The starting design was a nanobody set against a largely helical surface of a bacterial STAS/SEC14 domain-containing protein.

Target: MLEHGSFSMEINAQTLIIRCYGAWNIQTVIRMCQEYKEHVNSISDSPWACLVDFTQWELSTPEMWEHIDELNEWGNANNQKFEAVVCSLSIQKHLMEISHDVLTNVDARFFDNLTQAYEWLDEVGVYQQ

Starting nanobody: QVQLAESGGGLVQPGGSLRLSCSASGGTSGILAMGWYRQAPGKQRELVASIRSRYGGRTNYADSVKGRFTISRDNVEKRVYLEMNNLKPEDTAVYYCNALTSDAEYWGQGTQVTVSS

Modelled complex:
């Protein structure tokens, strides 16, 4: 089971930052969803945010989006309140826009660059610069 | 490759109604969502409405059209409809059908909707 593409995660205050790299296969998607929940469990008792850094991401297999729907349902039910997304490709933005329709409790926004995303998350009180 | 064909545009008075139709053909098995975007002169193309192929056919609407526009899908065919009611001059635009897969976007040629007295 060889993974293709990669990611890294870190927590800053109440924000999970996920940095995505390359093209993902389903094995990478599954591990990302597992680690996402593991990281978020340390902050999910209070409102939290996700920053999605797609600036070095390409795309994924079609099966990813069912897993993302489940992850978003989980976040929506577990105190997620904000999501910031920074895309390098318009198709990335459109895929995420569709995926965000299950995030009924979340203020989800797209930014042109990471600096703007960090500024917004700091403004709403979930990130410390 | 996916080909999209729109129909149903035209000229209508304010408060009127139109129904747009879009059919997808070719390699349609990978379509995750279909929808409608619009572009007015001098403006960026914007999402109007979308409907998923899966996930119960979940729909999404731009705030500016909620309550007035309805997107629906033919369960048997790769076809979507946009029912537009209570049309306003601000709805005047070229309307484009869109189909989205995990690695590509497909666009129709567009159909003109003009709302004027």
């Amino acid at each position: 089971m060889l993974e293709h593409g990669s990611f890294s995660m870190e927590i800053n205050a109440q924000t999970l930052i996920i940095r995505c790299y390359g093209a993902w296969n389903i094995q990478t998607v599954i591990r990302m969803c597992q680690e996402y929940k593991e990281h978020v469990n340390s902050i999910s008792d209070s409102p939290w945010a996700c920053l999605v850094d797609f600036t070095q991401w390409e795309l994924s297999t079609p099966e990813m989006w069912e897993h993302i729907d489940e992850l978003n349902e989980w976040g929506n039910a577990n105190n997620q309140k904000f999501e910031a997304v920074v895309c390098s490709l318009s198709i990335q933005k459109h895929l995420m826009e569709i995926s965000h329709d299950v995030l009924t409790n979340v203020d989800a926004r797209f930014f042109d660059n990471l600096t703007q995303a960090y500024e917004w998350l700091d403004e709403v009180g979930v990130y410390q610069q | 490759q996916v080909q999209l064909a729109e129909s149903g545009g035209g000229l209508v008075q304010p408060g009127g109604s139109l129904r747009l139709s879009c059919s997808a053909s070719g390699g349609t098995s990978g379509i995750l969502a279909m929808g409608w975007y619009r572009q007015a002169p001098g403006k960026q193309r914007e999402l109007v409405a979308s409907i998923r192929s899966r996930y119960g056919g979940r729909t999404n609407y731009a705030d500016s059209v909620k309550g007035r526009f309805t997107i629906s899908r033919d369960n048997v065919e790769k076809r979507v409809y946009l029912e537009m009611n209570n049309l306003k001059p601000e709805d005047t635009a070229v309307y484009y059908c869109n189909a989205l897969t995990s690695d590509a976007e497909y666009w129709g040629q567009g159909t003109q909707v003009t709302v004027s007295s």

Residues are numbered sequentially along each chain. In CDR2, R52 formed salt bridges with target D69 and D101, R58 also paired with D101, and Y55 hydrogen-bonded to target E73. CDR1 placed L32 on target W65 and A33 on target I98. In CDR3, L100 lay against target I91, H94 and L95, S102 met target P62, and E105 hydrogen-bonded to H94.

All structures here, and all gains or losses in binding, were computed rather than measured. Each round mutated the reference, meaning the best nanobody so far.

## Round 1

Carrying L32→K/R54→S/D103→G, the binder was predicted to bind far more weakly than the reference. Position 32 lost its packing on target W65, and position 54 its faint contact with target E66. Charged lysine may have been a poor substitute for leucine against tryptophan.

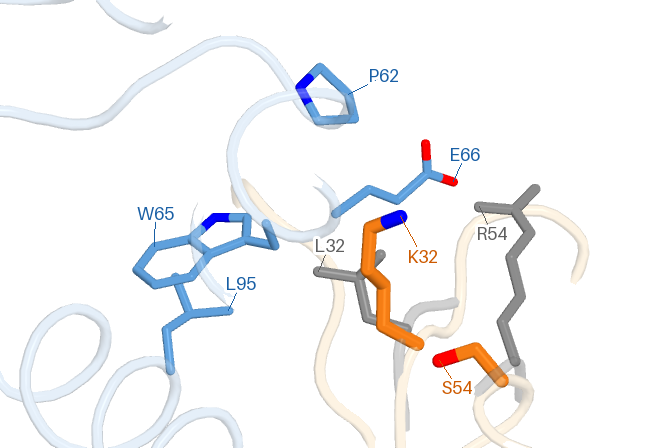
L32→K/R54→S near target P62, W65 and E66, with old side chains gray, new ones orange and target residues blue. Only one of the repeated predictions is pictured each time, with dashes for its possible hydrogen bonds; the text goes by what most predictions agree on, which may be fewer bonds.

## Round 2

With R52→K/L100→N, predicted affinity fell sharply. The variant had no reliable placement, so only the old contacts offer clues. Lysine lacks the broad guanidinium group that bridged target D69 and D101, while asparagine is polar for the patch around target L95.

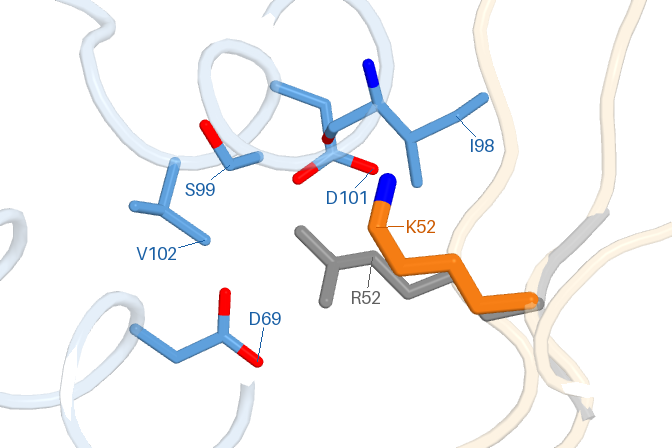
R52→K laid onto the earlier design's pose, near target D69, I98 and D101.

## Round 3

The complex bearing L32→Q/R58→K/D103→E was likely much looser than the reference, and its geometry was uncertain. Binder L32's packing on target W65 and R58's bonds to target D101 were both at stake, so keeping the charge at 58 may not have sufficed.

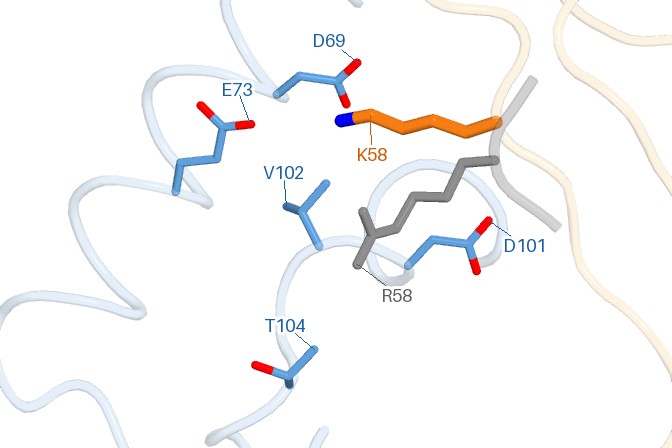
R58→K near target D101 and V102.

## Round 4

In silico, R54→Y/L100→V/S102→N raised affinity, and this variant became the reference. Where arginine had grazed target E66, Y54 packed on both W65 and E66. V100 kept target H94 and L95 but traded I91 for I98. N102 stayed on target P62 and added a hydrogen bond to the target's S60 backbone. Meanwhile, binder L32 shifted from W65 to P62. The aromatic packing and the new bond both plausibly helped, though neither was tested alone.

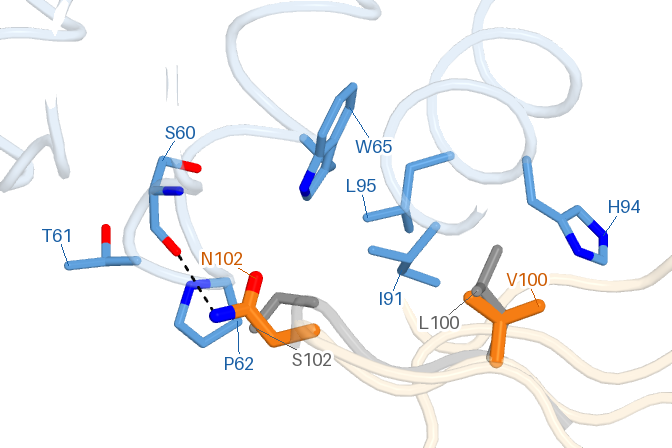
S102→N/L100→V near target S60, P62, H94 and L95.

## Round 5

Against the reference, Y55→F/R58→N/N102→R lost heavily on predicted affinity. No dependable pose emerged. The mutations removed the hydroxyl that bonded to target E73, the charge paired with target D101, and the short amide beside target S60.

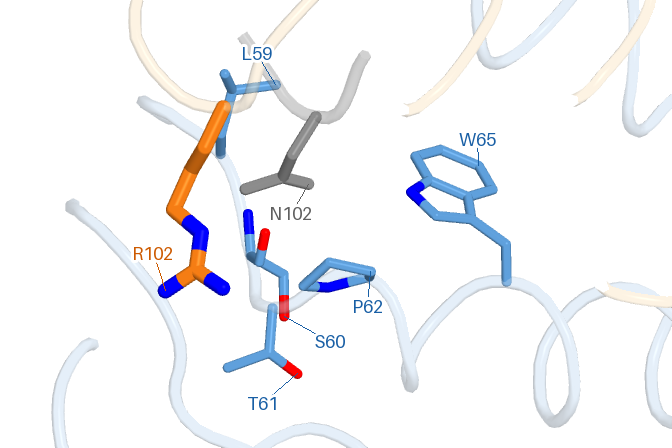
N102→R near target S60, P62 and W65.

## Round 6

Modelled binding was greatly diminished by T59→S/V100→I/N102→Y, with no trustworthy arrangement of the complex. Binder T59 had only brushed target D101. The bulkier residues at 100 and 102 may have fitted poorly against target L95 and P62.

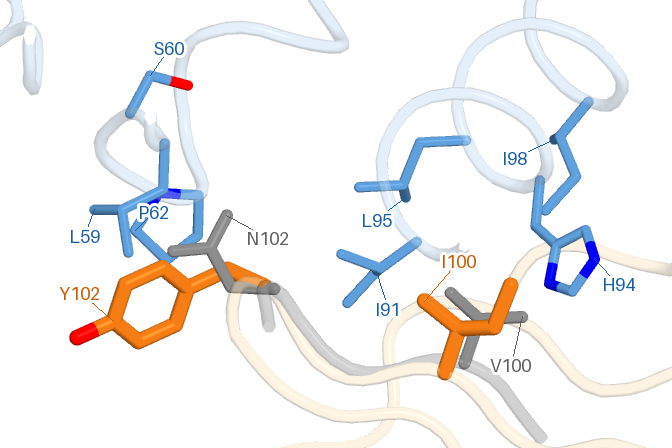
N102→Y/V100→I near target S60, P62, L95 and I98.

## Round 7

With R52→Y/Y54→N/R58→N, the computed interaction was far weaker, and its structure unresolved. Both arginines facing target D69 and D101 were gone, along with the ring on target W65. Leaving that acidic surface without its positive partners probably contributed.

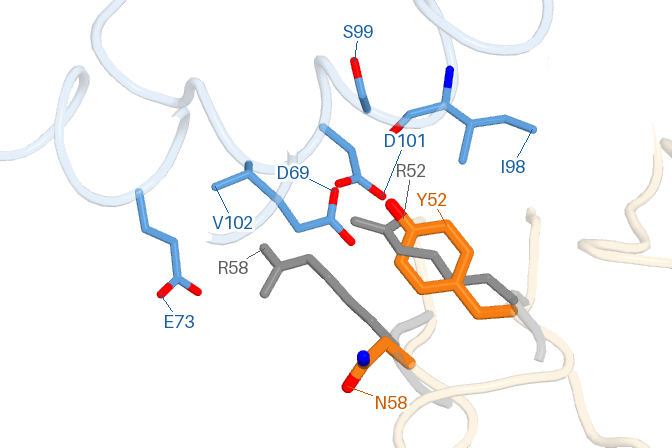
R52→Y/R58→N laid onto the earlier design's pose, near target D69 and D101.

## Round 8

Introducing Y54→Q/T59→S/E105→T lowered predicted affinity. Neither Q54 nor S59 held a lasting contact, whereas T105 preserved the hydrogen bond and packing with target H94. Other contacts rearranged too, but losing tyrosine's packing on target W65 and E66 seemed the likeliest cost.

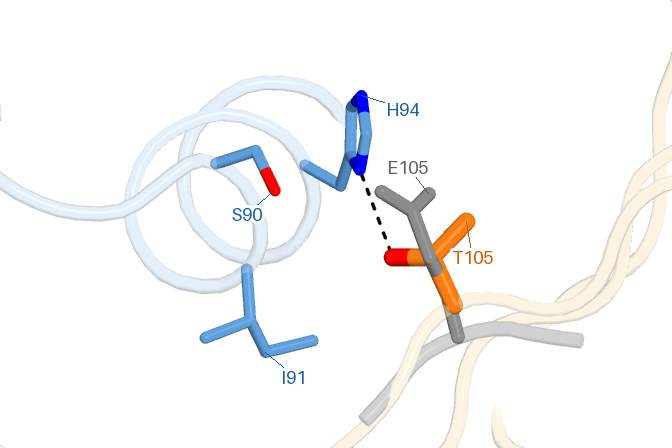
E105→T near target I91 and H94.

## Round 9

The complex with Y55→L/T59→H/N102→R was likely far looser, and could not be modelled with confidence. Leucine could not replace the hydrogen bond to target E73, and arginine may have been too long for asparagine's place by target S60.

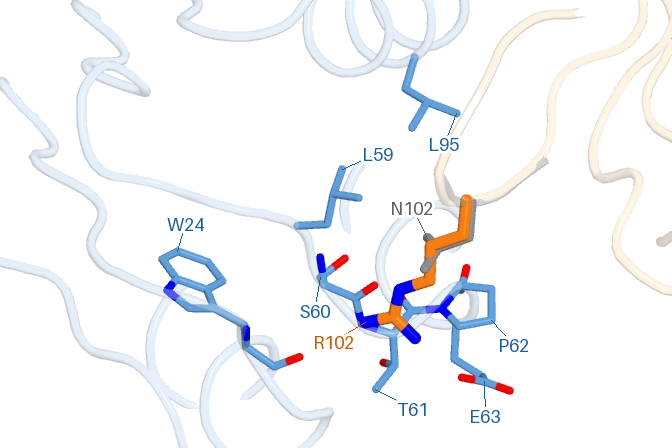
N102→R laid onto the earlier design's pose, near target S60 and P62.

## Round 10

In silico, A33→V/E105→Q increased affinity, and both mutations were carried forward. Alanine had been scarcely reaching target I98, and the larger valine packed against it. Q105 kept glutamate's contacts with target H94 without the charge. Binder N102 also gained a hydrogen bond to target W65, while framework Y37 lost one to H94. Better hydrophobic filling was a plausible, unisolated cause.

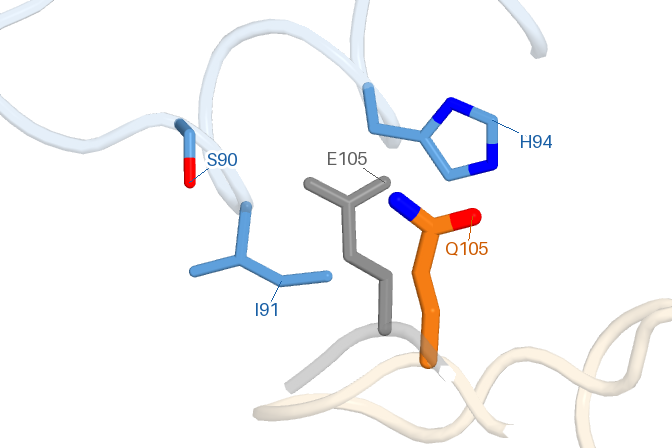
E105→Q near target I91 and H94.

## Round 11

The Y54→H/Y55→N/N102→E variant trailed the reference by a wide margin in predicted affinity. H54 still packed on target W65 and E66, and N55 hydrogen-bonded to target D69 instead of E73. E102 kept the bond to target S60 but lost P62 and W65. That loss, or extra negative charge near an acidic surface, may have hurt.

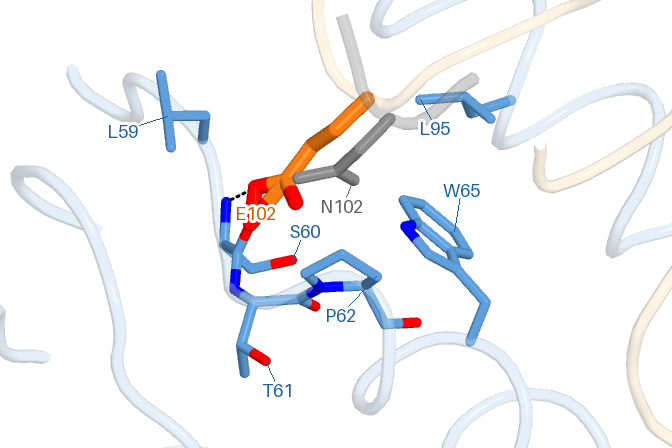
N102→E near target L59, S60, P62 and W65.

## Round 12

Computed binding was much reduced by N98→K/N102→I/D103→V, and no convincing pose was found. Binder N98 and D103 had been marginal contacts, but isoleucine lacked the amide with which N102 bonded to target S60 and W65.

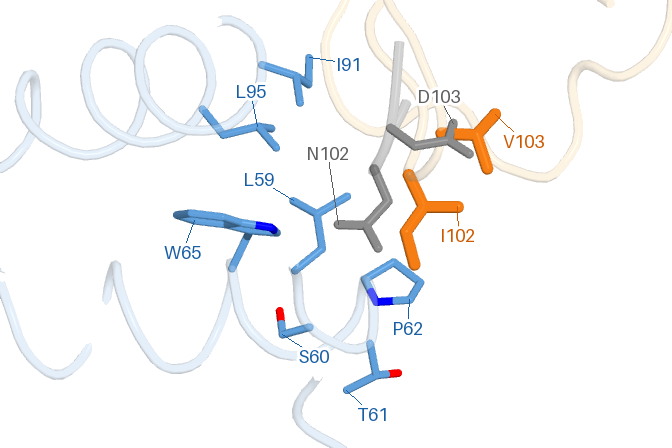
N102→I/D103→V laid onto the earlier design's pose, near target S60, W65 and I91.

## Round 13

Carrying R52→F/Y54→N/Q105→D, the binder had a far weaker predicted interaction and no settled orientation. Phenylalanine could not form salt bridges with target D69 and D101, and asparagine offered no ring to target W65.

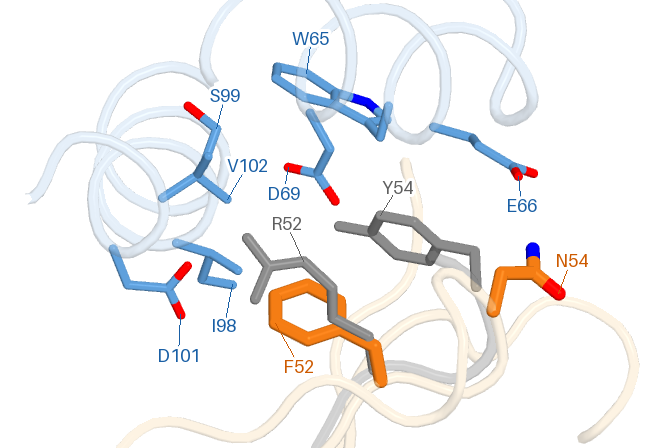
R52→F/Y54→N laid onto the earlier design's pose, near target W65, D69 and D101.

## Round 14

With Y54→S/R58→K/N102→T, predicted affinity dropped steeply and the pose was doubtful. All the replacements were smaller, possibly weakening the hold on target W65, D101 and S60 together.

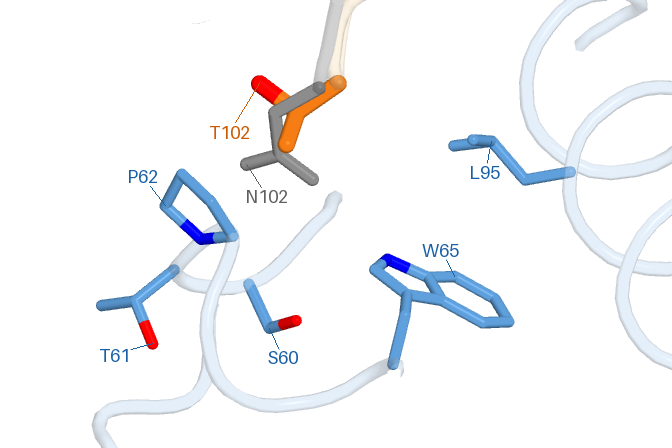
N102→T near target S60, P62 and W65.

## Round 15

The complex bearing T28→V/Y55→N/D103→E was likely tighter, and this design became the reference. N55 gave up tyrosine's contacts with target E70 and E73, but hydrogen-bonded to target D69 while packing on it. Binder V28 made no persistent contact and E103 only skimmed target I91, so the contacts did not clearly explain the gain. Y55→N and D103→E had each appeared in a losing variant, a reminder that a combination's outcome does not judge each member.

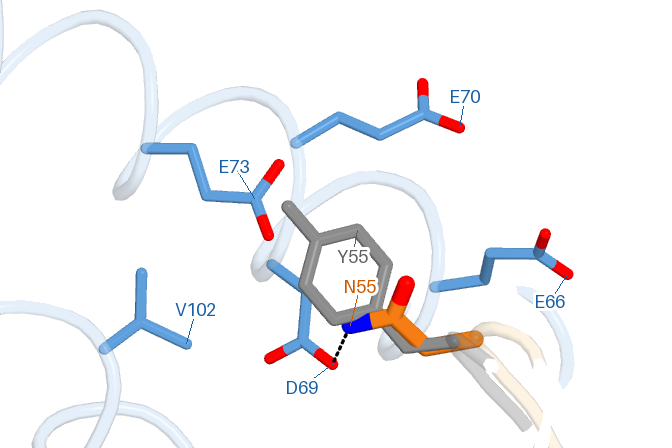
Y55→N near target D69, E70 and E73.

## Round 16

In silico, L32→Y/Y54→F/T101→Y greatly lowered affinity, leaving no credible pose. Binder L32 and T101 had lain just within reach of target L95, where tyrosines may have caused crowding. Position 54 also lost its hydroxyl, at an unknown cost.

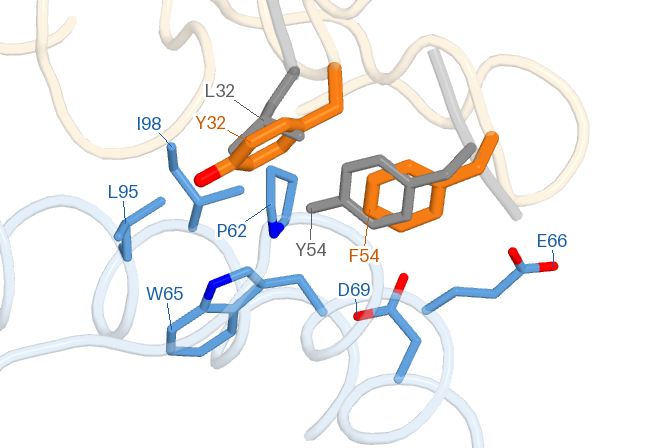
Y54→F/L32→Y near target P62, W65, E66 and L95.

## Round 17

Against the reference, Y54→M/N98→K lost badly on predicted affinity. M54 kept target E66 but not W65, suggesting that a flexible chain could not replace the ring. Binder K98 found no stable partner, and V100 slipped off target H94, so either mutation could have been responsible.

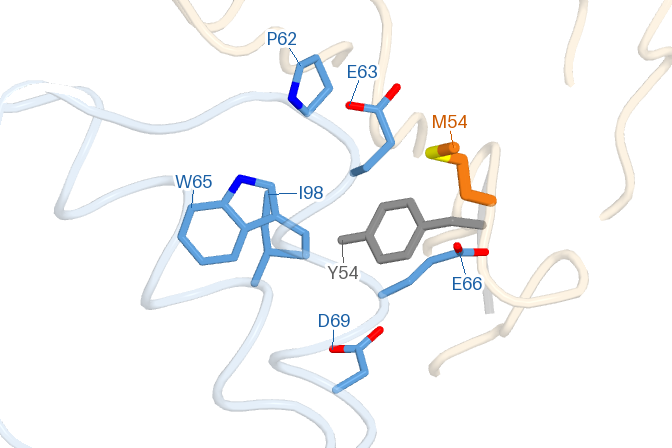
Y54→M near target W65 and E66.

## Round 18

Modelled binding was diminished by N55→G/N102→S/Q105→L. G55 lost target D69, while S102 and L105 still packed on target P62 and H94, respectively, but without their predecessors' hydrogen bonds. Packing alone apparently did not replace these polar contacts.

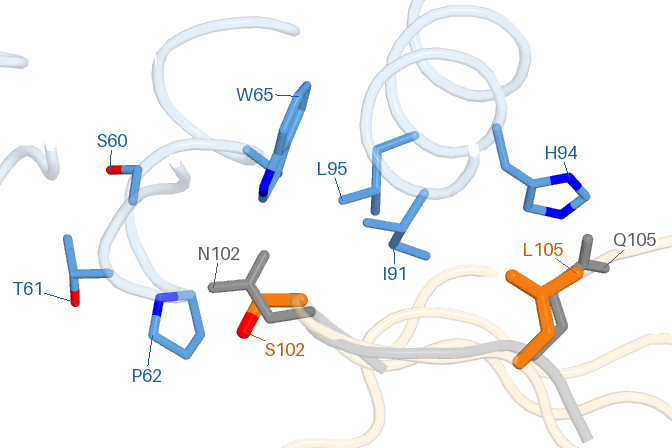
N102→S/Q105→L near target S60, P62, W65 and H94.

## What the predictions favor

The best design came from round 15, with a confidently modelled interface and predicted binding far better than the start. It carried T28→V/A33→V/R54→Y/Y55→N/L100→V/S102→N/D103→E/E105→Q.

Final nanobody: QVQLAESGGGLVQPGGSLRLSCSASGGVSGILVMGWYRQAPGKQRELVASIRSYNGGRTNYADSVKGRFTISRDNVEKRVYLEMNNLKPEDTAVYYCNAVTNEAQYWGQGTQVTVSS

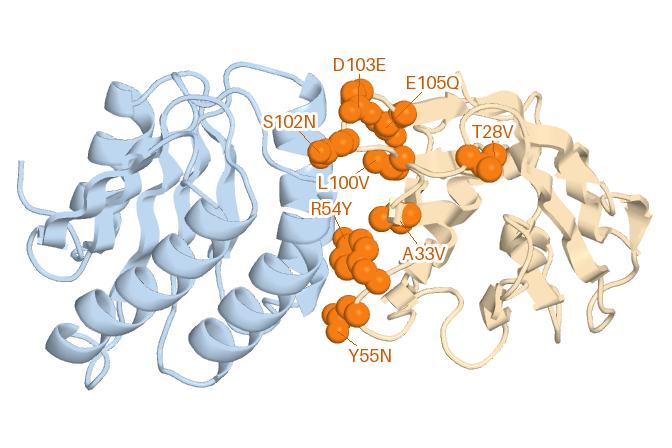
The final complex, with the target pale blue, the binder pale orange and side chains differing from the start as orange spheres.

Because mutations came in groups, each position's preference is an inference. The predictions favor arginines at binder positions 52 and 58 to meet acidic target D69 and D101, with asparagine at 55 also bonding to D69. They favor tyrosine at 54 against target W65 and E66, and compact hydrophobic valines at 33 and 100 against the target's H94, L95 and I98 patch. Neutral amides suited the other polar contacts: asparagine at 102 for the target's S60 backbone and W65, and glutamine at 105 for target H94.

The predictions argue against replacing either arginine, even with lysine, and against giving up Y54 or N102 once installed. Bulky or charged residues at 102, and polar or larger replacements for binder L32, appeared only in variants predicted to bind much worse.